An exposed strand edge asks a binder for backbone hydrogen bonds in precise register, while a neighbouring helix asks for side chains that fit its mixture of polar and nonpolar groups. This site on guinea pig eosinophil granule major basic protein 1 posed both problems at once.

Target sequence: TRGYVMVGSARTFNEAQWVCQRCYRGNLASIHSFAFNYQVQCTSAGLNVAQVWIGGQLRGKGRCRRFVWVDRTVWNFAYWARGQPWGGRQRGRCVTLCARGGHWRRSHCGKRRPFVCTY

Starting 80-residue minibinder: DLIERDPFGDRVIHVDADLDLSPFPDAALRRPAGLEELLRYLRRKLRERPPGSRKARVIRLLMRLVRRAIRRLKAEEARQ

Here is the predicted structure of the unmutated complex.
């Protein structure tokens, strides 16, 4: 098993990934099961935060767009909120986890949010 | 309290790798009965830790949230 850290300070997606890499020798978290998703959701509630960055990004163009984890593990699980991830282009290409319900949403990568690192 | 400060002064919660939830299938964690089994498991793990340890505090946080989830799901079942 691996550990994780929920960081309560708000940073952009790229800044958050940099912190995970440099300070924790890890990445923004990839999530591969509901059990781990549930743990992240519970921890976000412990910091009283509403949405946190996780390590998902939508990459590519047009019909070739696909979701990837920044830690390069396989995209084999998702827990999207109703109406996600598809929709208008202005939803953003980075992925958050909502503390209420544990569901994921797309968000603009420049927004500043708390985040979770795995290591 | 679980909240600590990292080297940047940011509020953080560290969660150790000691808790392994792999015995609980994803479908079970969506139902009151499966969450009740998880709660029993967490109670056993809590008893294995020194009182007041960080690992014990993490387990207590998870147990609180599991209890809340059980109550919510049971209330939803009763309305149907």
């Amino acid at each position: 098993t691996r550990g994780y850290v929920m960081v309560g300070s708000a940073r952009t997606f790229n800044e958050a990934q940099w912190v995970c890499q440099r300070c924790y020798r890890g990445n923004l978290a990839s999530i591969h099961s509901f059990a781990f998703n549930y743990q992240v959701q519970c921890t976000s509630a412990g910091l009283n935060v509403a949405q946190v960055w996780i390590g998902g990004q939508l990459r590519g163009k047009g019909r070739c767009r696909r979701f990837v984890w920044v830690d390069r593990t396989v995209w084999n699980f998702a827990y999207w909120a109703r109406g996600q991830p598809w929709g208008g282009r202005q939803r953003g290409r980075c992925v958050t986890l909502c503390a209420r319900g544990g569901h994921w949403r797309r968000s603009h990568c420049g927004k500043r949010r708390p985040f979770v690192c795995t290591y | 309290d679980l909240i600590e400060r990292d080297p940047f002064g940011d509020r953080v919660i560290h969660v150790d790798a000691d808790l392994d939830l792999s015995p609980f299938p994803d479908a079970a964690l969506r139902r009151p009965a499966g969450l009740e089994e998880l709660l029993r498991y967490l109670r056993r793990k809590l008893r294995e830790r020194p009182p007041g340890s960080r690992k014990a505090r993490v387990i207590r946080l998870l147990m609180r949230l599991v209890r809340r989830a059980i109550r919510r799901l049971k209330a939803e079942e009763a309305r149907q």

All structures and outcomes were computed rather than measured, with each change judged by how a structure prediction model rated the interface.

Initially, Arg11, Ile13 and Val15 of the binder's second strand paired with the backbone of target Gly8, Met6 and Tyr4. The binder's first and third helices covered the helical surface from target Phe34 to Gly46. Each round modified the best design so far, called the baseline.

## Round 1: Positions 13 and 21

I13W+L21F reduced predicted binding. Binder Ile13 had rested against target Thr43, Gly46 and Leu47, and loop residue Leu21 against target Gln39. The variant could not be placed reliably. Tryptophan may have crowded the helix, but neither change was isolated.

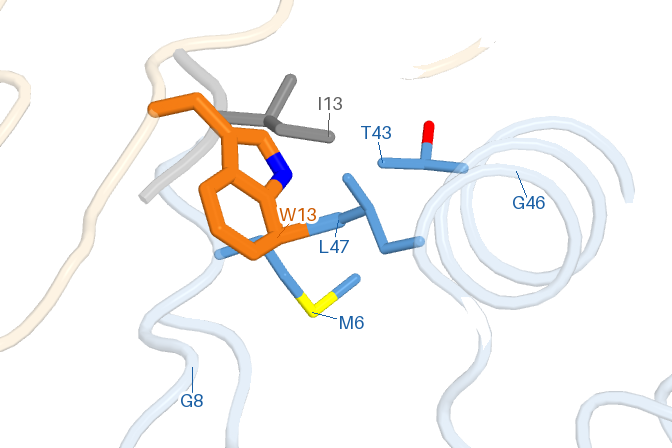
I13W is shown near target Met6, Thr43, Gly46 and Leu47, with the old side chain gray, the new one orange and target residues blue. The close-ups each come from a single predicted structure, whose polar contacts are dashed; some don't hold up in repeat predictions, and the text doesn't count them.

## Round 2: Loop aspartates

D18N+D20S came out behind in the prediction. Binder Asp18 had only grazed target Thr1, and Asp20 had no consistent partner. These sparse contacts did not explain why removing the charges left no dependable binding mode.

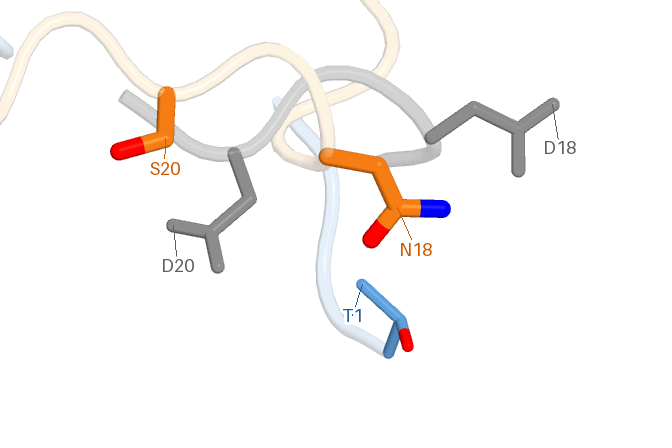
D18N+D20S is shown with target Thr1.

## Round 3: Position 17

A17P was inferior by the score. Binder Ala17 had lain against target Arg2, just beyond the paired strand. With proline, the binder's placement became uncertain, perhaps because the ring's backbone constraint was poorly accommodated in this sequence.

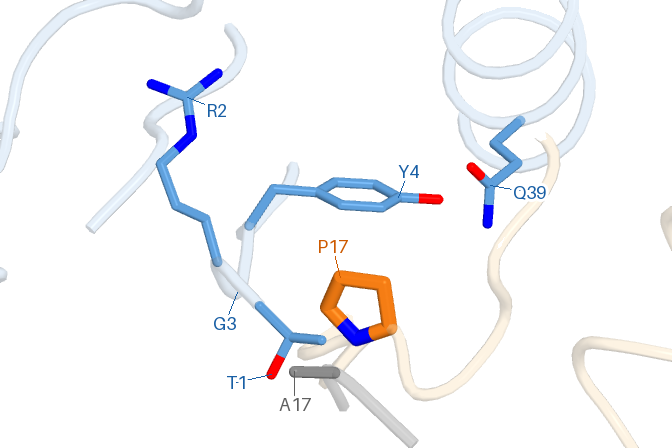
A17P appears beside target Thr1 through Tyr4 and Gln39.

## Round 4: Positions 13 and 21 again

I13F+L21T was expected to give a weaker binder, so the starting design remained the baseline. No credible complex emerged. An aromatic ring may again have been too bulky near target Gly46, although shortening binder Leu21 beside target Gln39 could also have been responsible.

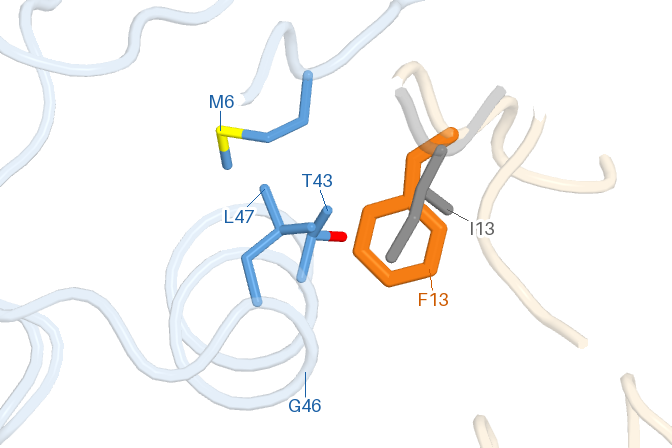
I13F is drawn with target Met6, Thr43, Gly46 and Leu47.

## Round 5: A loop and two helices

With A17P+R30K+V66Q the modelled interface improved, and this became the baseline. In the binder's third helix, Gln66 kept valine's contact with target Tyr38 and added a hydrogen bond, a plausible source of the gain. Binder Pro17 only brushed target Arg2. In the first helix, Lys30 skimmed target Tyr79, whereas arginine had leaned on both Phe34 and Tyr79. Proline alone had been unfavorable, so its companions apparently offset or altered its effect.

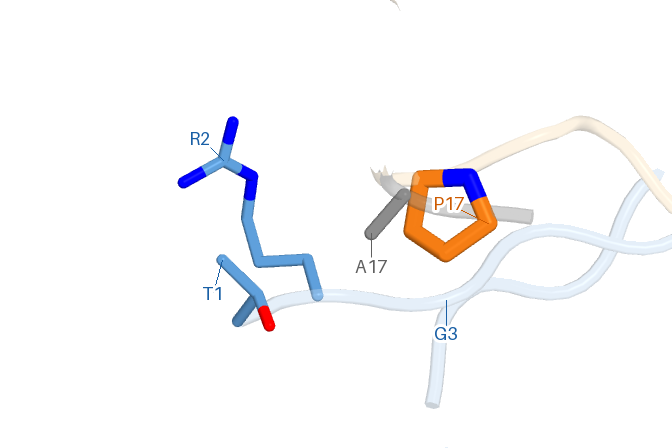
A17P is shown against target Thr1, Arg2 and Gly3.

## Round 6: Position 21

L21F greatly improved predicted binding and was retained. In this baseline, binder Leu21 touched target Ala35. Phenylalanine reached Ala35, Tyr38 and Gln39, with a backbone hydrogen bond to Gln39, suggesting that the broad ring covered the helix more completely. Binder Pro17 also settled against target Arg2 and Gly3, and binder Arg11 regained a lapsed contact with target Leu47. This cast suspicion on tryptophan in round 1, though the backgrounds differed.

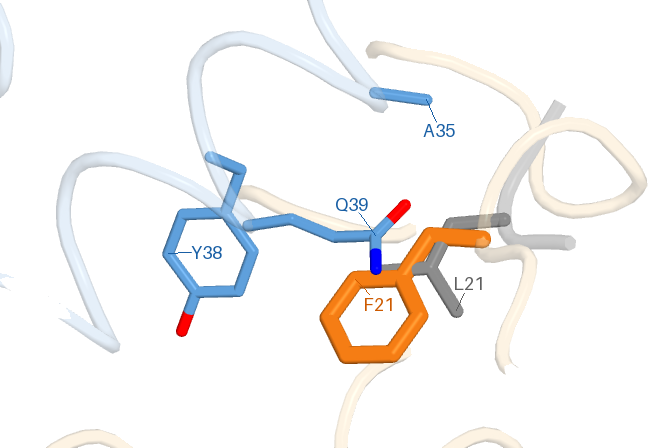
L21F faces target Ala35, Tyr38 and Gln39.

## Round 7: Strand charges

D10N+H14R was superior by the score and was carried forward. Binder Asn10 kept its contact with target Val7 and hydrogen bond to Ser9, but lacked aspartate's salt bridge to target Arg11. Binder Arg14 stayed on target Val5, giving up histidine's contact with Tyr24 and hydrogen bond to Tyr119. Such losses left the gain unexplained.

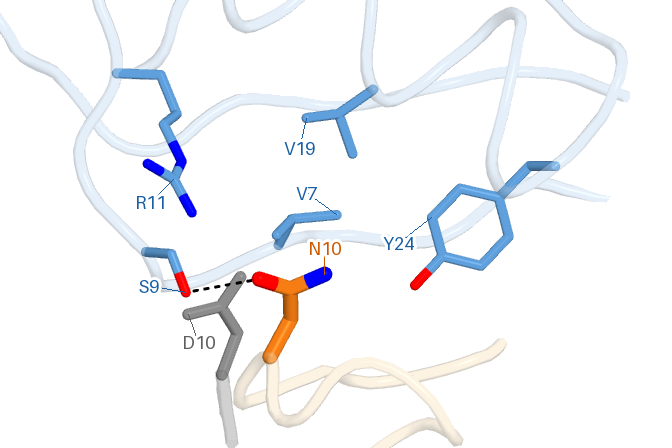
D10N appears among target Val7, Ser9, Arg11 and Tyr24.

## Round 8: Amino-terminal loops

D1S+P7E came out ahead in the prediction and became the baseline. Neither position engaged the target steadily, before or after. Binder Phe8 gained packing against target Tyr24, and Asn10 a hydrogen bond to it, possibly because removing proline let the loop adjust.

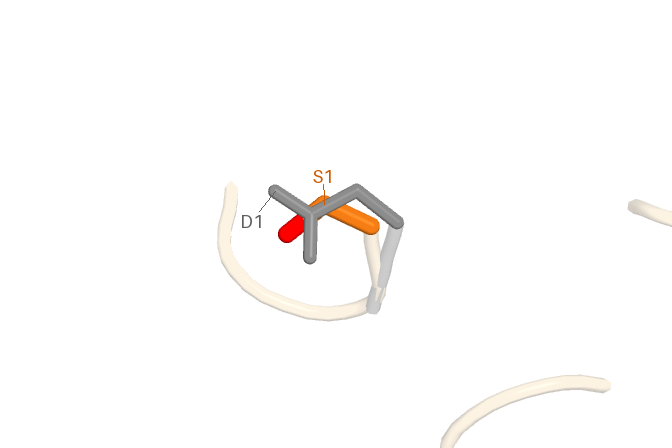
D1S is shown with no target residue close enough to draw.

## Round 9: Positions 8, 61 and 69

F8H+L61F+A69R left predicted binding essentially unchanged and was not adopted. Binder His8 added a hydrogen bond to the backbone of target Cys23. At previously marginal third-helix positions, Phe61 met target Ala45 and Gly46, and Arg69 hydrogen-bonded to target Tyr38. Binder Leu65, however, lost contact with target Ala45.

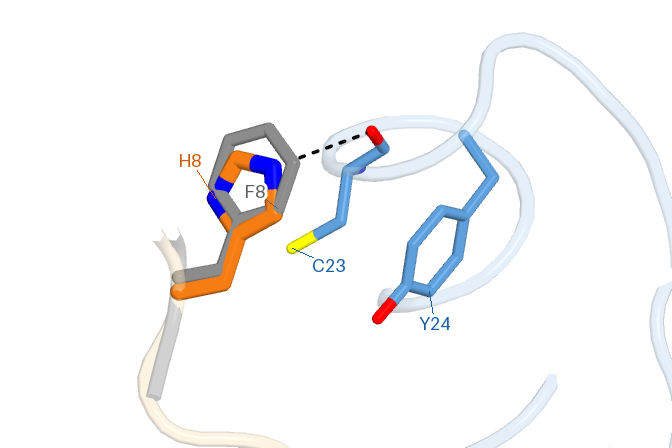
F8H is drawn beside target Cys23 and Tyr24.

## Round 10: Positions 8, 30 and 66

The modelled interface deteriorated with F8H+K30R+Q66V. Binder His8 again bonded to target Cys23, and Arg30 lay on target Phe34 as lysine now did. Binder Val66 could not reproduce glutamine's hydrogen bond and scarcely reached target Tyr38, making it the likeliest cause.

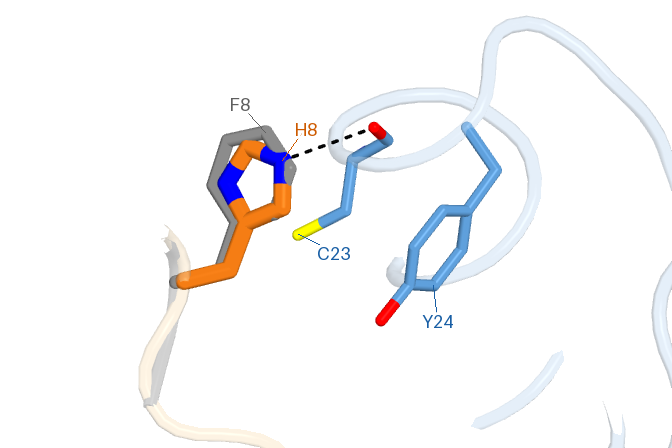
F8H appears with target Cys23 and Tyr24.

## Round 11: Position 8

F8H alone was about level by the score, and the baseline stood. Histidine preserved phenylalanine's packing on target Cys23 and Tyr24, and its extra hydrogen bond may merely have repaid the cost of shedding water. This pointed to the paired reversions as the liability in round 10.

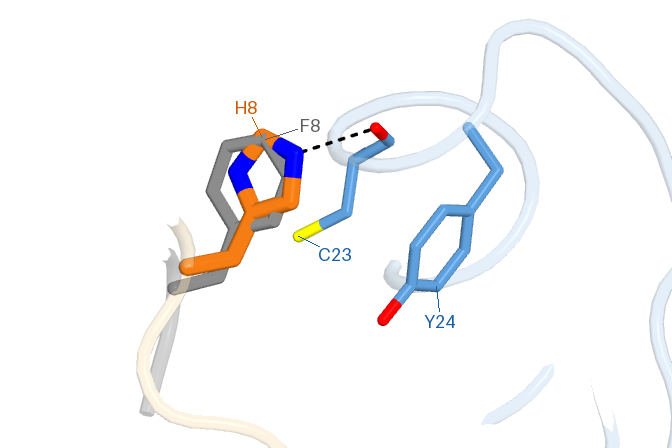
Target Cys23 and Tyr24 are shown next to F8H.

## Round 12: Positions 19 and 62

L19N+L62F fell far behind in the prediction. Binder loop position 19 kept its backbone hydrogen bond to target Gln39, while helical Phe62 extended leucine's contact with target Cys42 to Gln39. The ring may have strained the fit, or asparagine may have undermined the binder's own packing, but the contacts did not settle the matter.

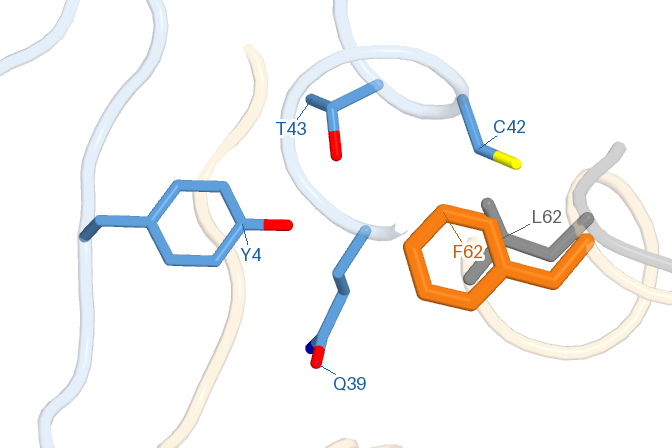
L62F is shown among target Tyr4, Gln39, Cys42 and Thr43.

## Round 13: The third helix

L61F+K74R made no appreciable difference to predicted binding and was set aside. Binder Phe61 met target Ala45 and Gly46 more fully than leucine had, while position 74 still lacked a steady partner. Elsewhere, binder Pro17 and Asp20 lost interactions with target Thr1.

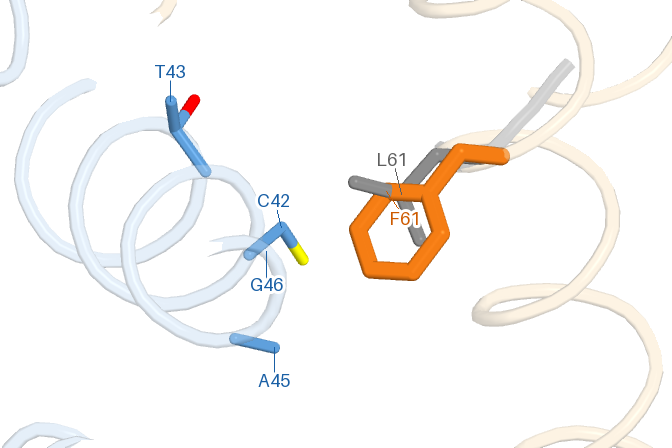
L61F appears beside target Cys42, Thr43, Ala45 and Gly46.

## Round 14: Positions 8, 65 and 69

F8H+L65Q+A69R roughly tied with the baseline in the prediction and was not kept. Binder His8 behaved as before, and Arg69 rested on target Tyr38. Binder Gln65 retained leucine's contacts with target Cys42 and Ala45, suggesting that this position tolerated a polar side chain of similar size.

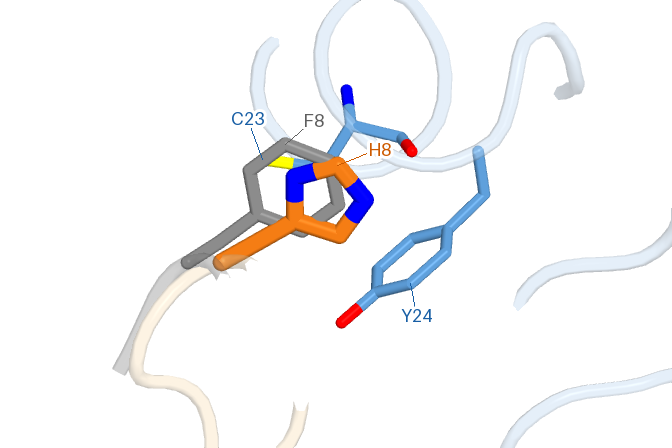
F8H is pictured near target Cys23 and Tyr24.

## Round 15: Positions 14 and 21

R14M+F21A was expected to yield a much weaker binder, and no reliable complex was found. Binder Arg14 had touched target Val5, while Phe21 had spanned target Ala35, Tyr38 and Gln39. Given round 6, losing the ring was the probable cause, although methionine may have contributed.

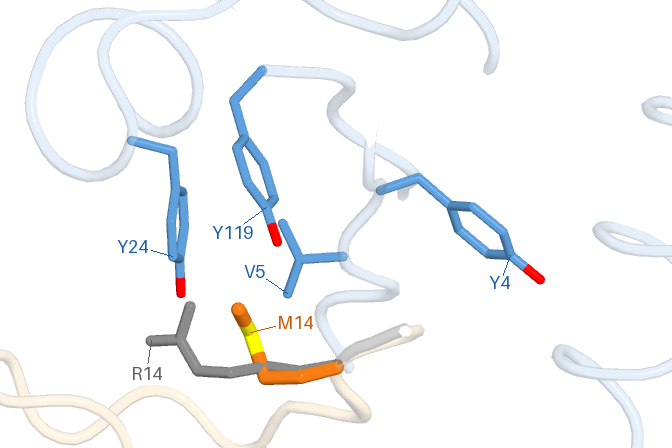
R14M is drawn with target Tyr4, Val5, Tyr24 and Tyr119.

## Round 16: Position 17 revisited

P17S reduced predicted binding. Binder Ser17 still touched target Arg2 but lost proline's contact with Gly3 and backbone hydrogen bond to Thr1. In this background, proline's rigidity probably held the loop against the target's amino terminus.

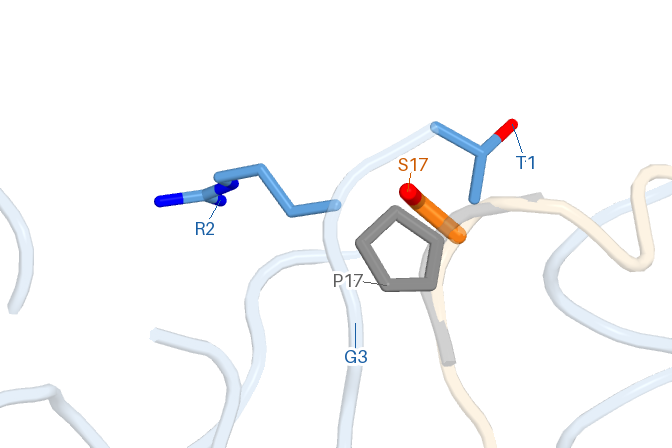
P17S is shown beside target Thr1, Arg2 and Gly3.

## What the predictions favored

The best design was the baseline from round 8, carrying D1S+P7E+D10N+H14R+A17P+L21F+R30K+V66Q. Its interface was confidently modelled and far superior to the start by the score.

Final sequence: SLIERDEFGNRVIRVDPDLDFSPFPDAALKRPAGLEELLRYLRRKLRERPPGSRKARVIRLLMRLQRRAIRRLKAEEARQ

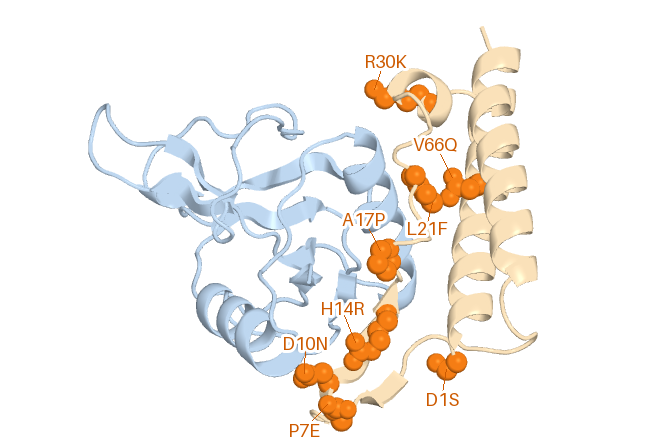
The final complex is shown with the target pale blue, the binder pale orange and side chains that differ from the start as orange spheres.

The predictions favored a binder strand paired through positions 11, 13 and 15, with branched aliphatic residues at 12, 13 and 15. The clearest side-chain preference was for phenylalanine at binder position 21, across target Ala35, Tyr38 and Gln39. A hydrogen-bonding glutamine at 66 appeared to suit target Tyr38, though it was never tested alone, and proline at 17 was favored only in the later background. Binder Leu29, Leu62 and Leu65 covered the target's helical surface, while either phenylalanine or histidine at position 8 served against target Cys23 and Tyr24.

The predictions disfavored combinations containing an aromatic residue at binder position 13, alanine at 21, Asn19 with Phe62, or neutral replacements for both Asp18 and Asp20. Added contacts at binder positions 8, 61 and 69 brought no net predicted advantage.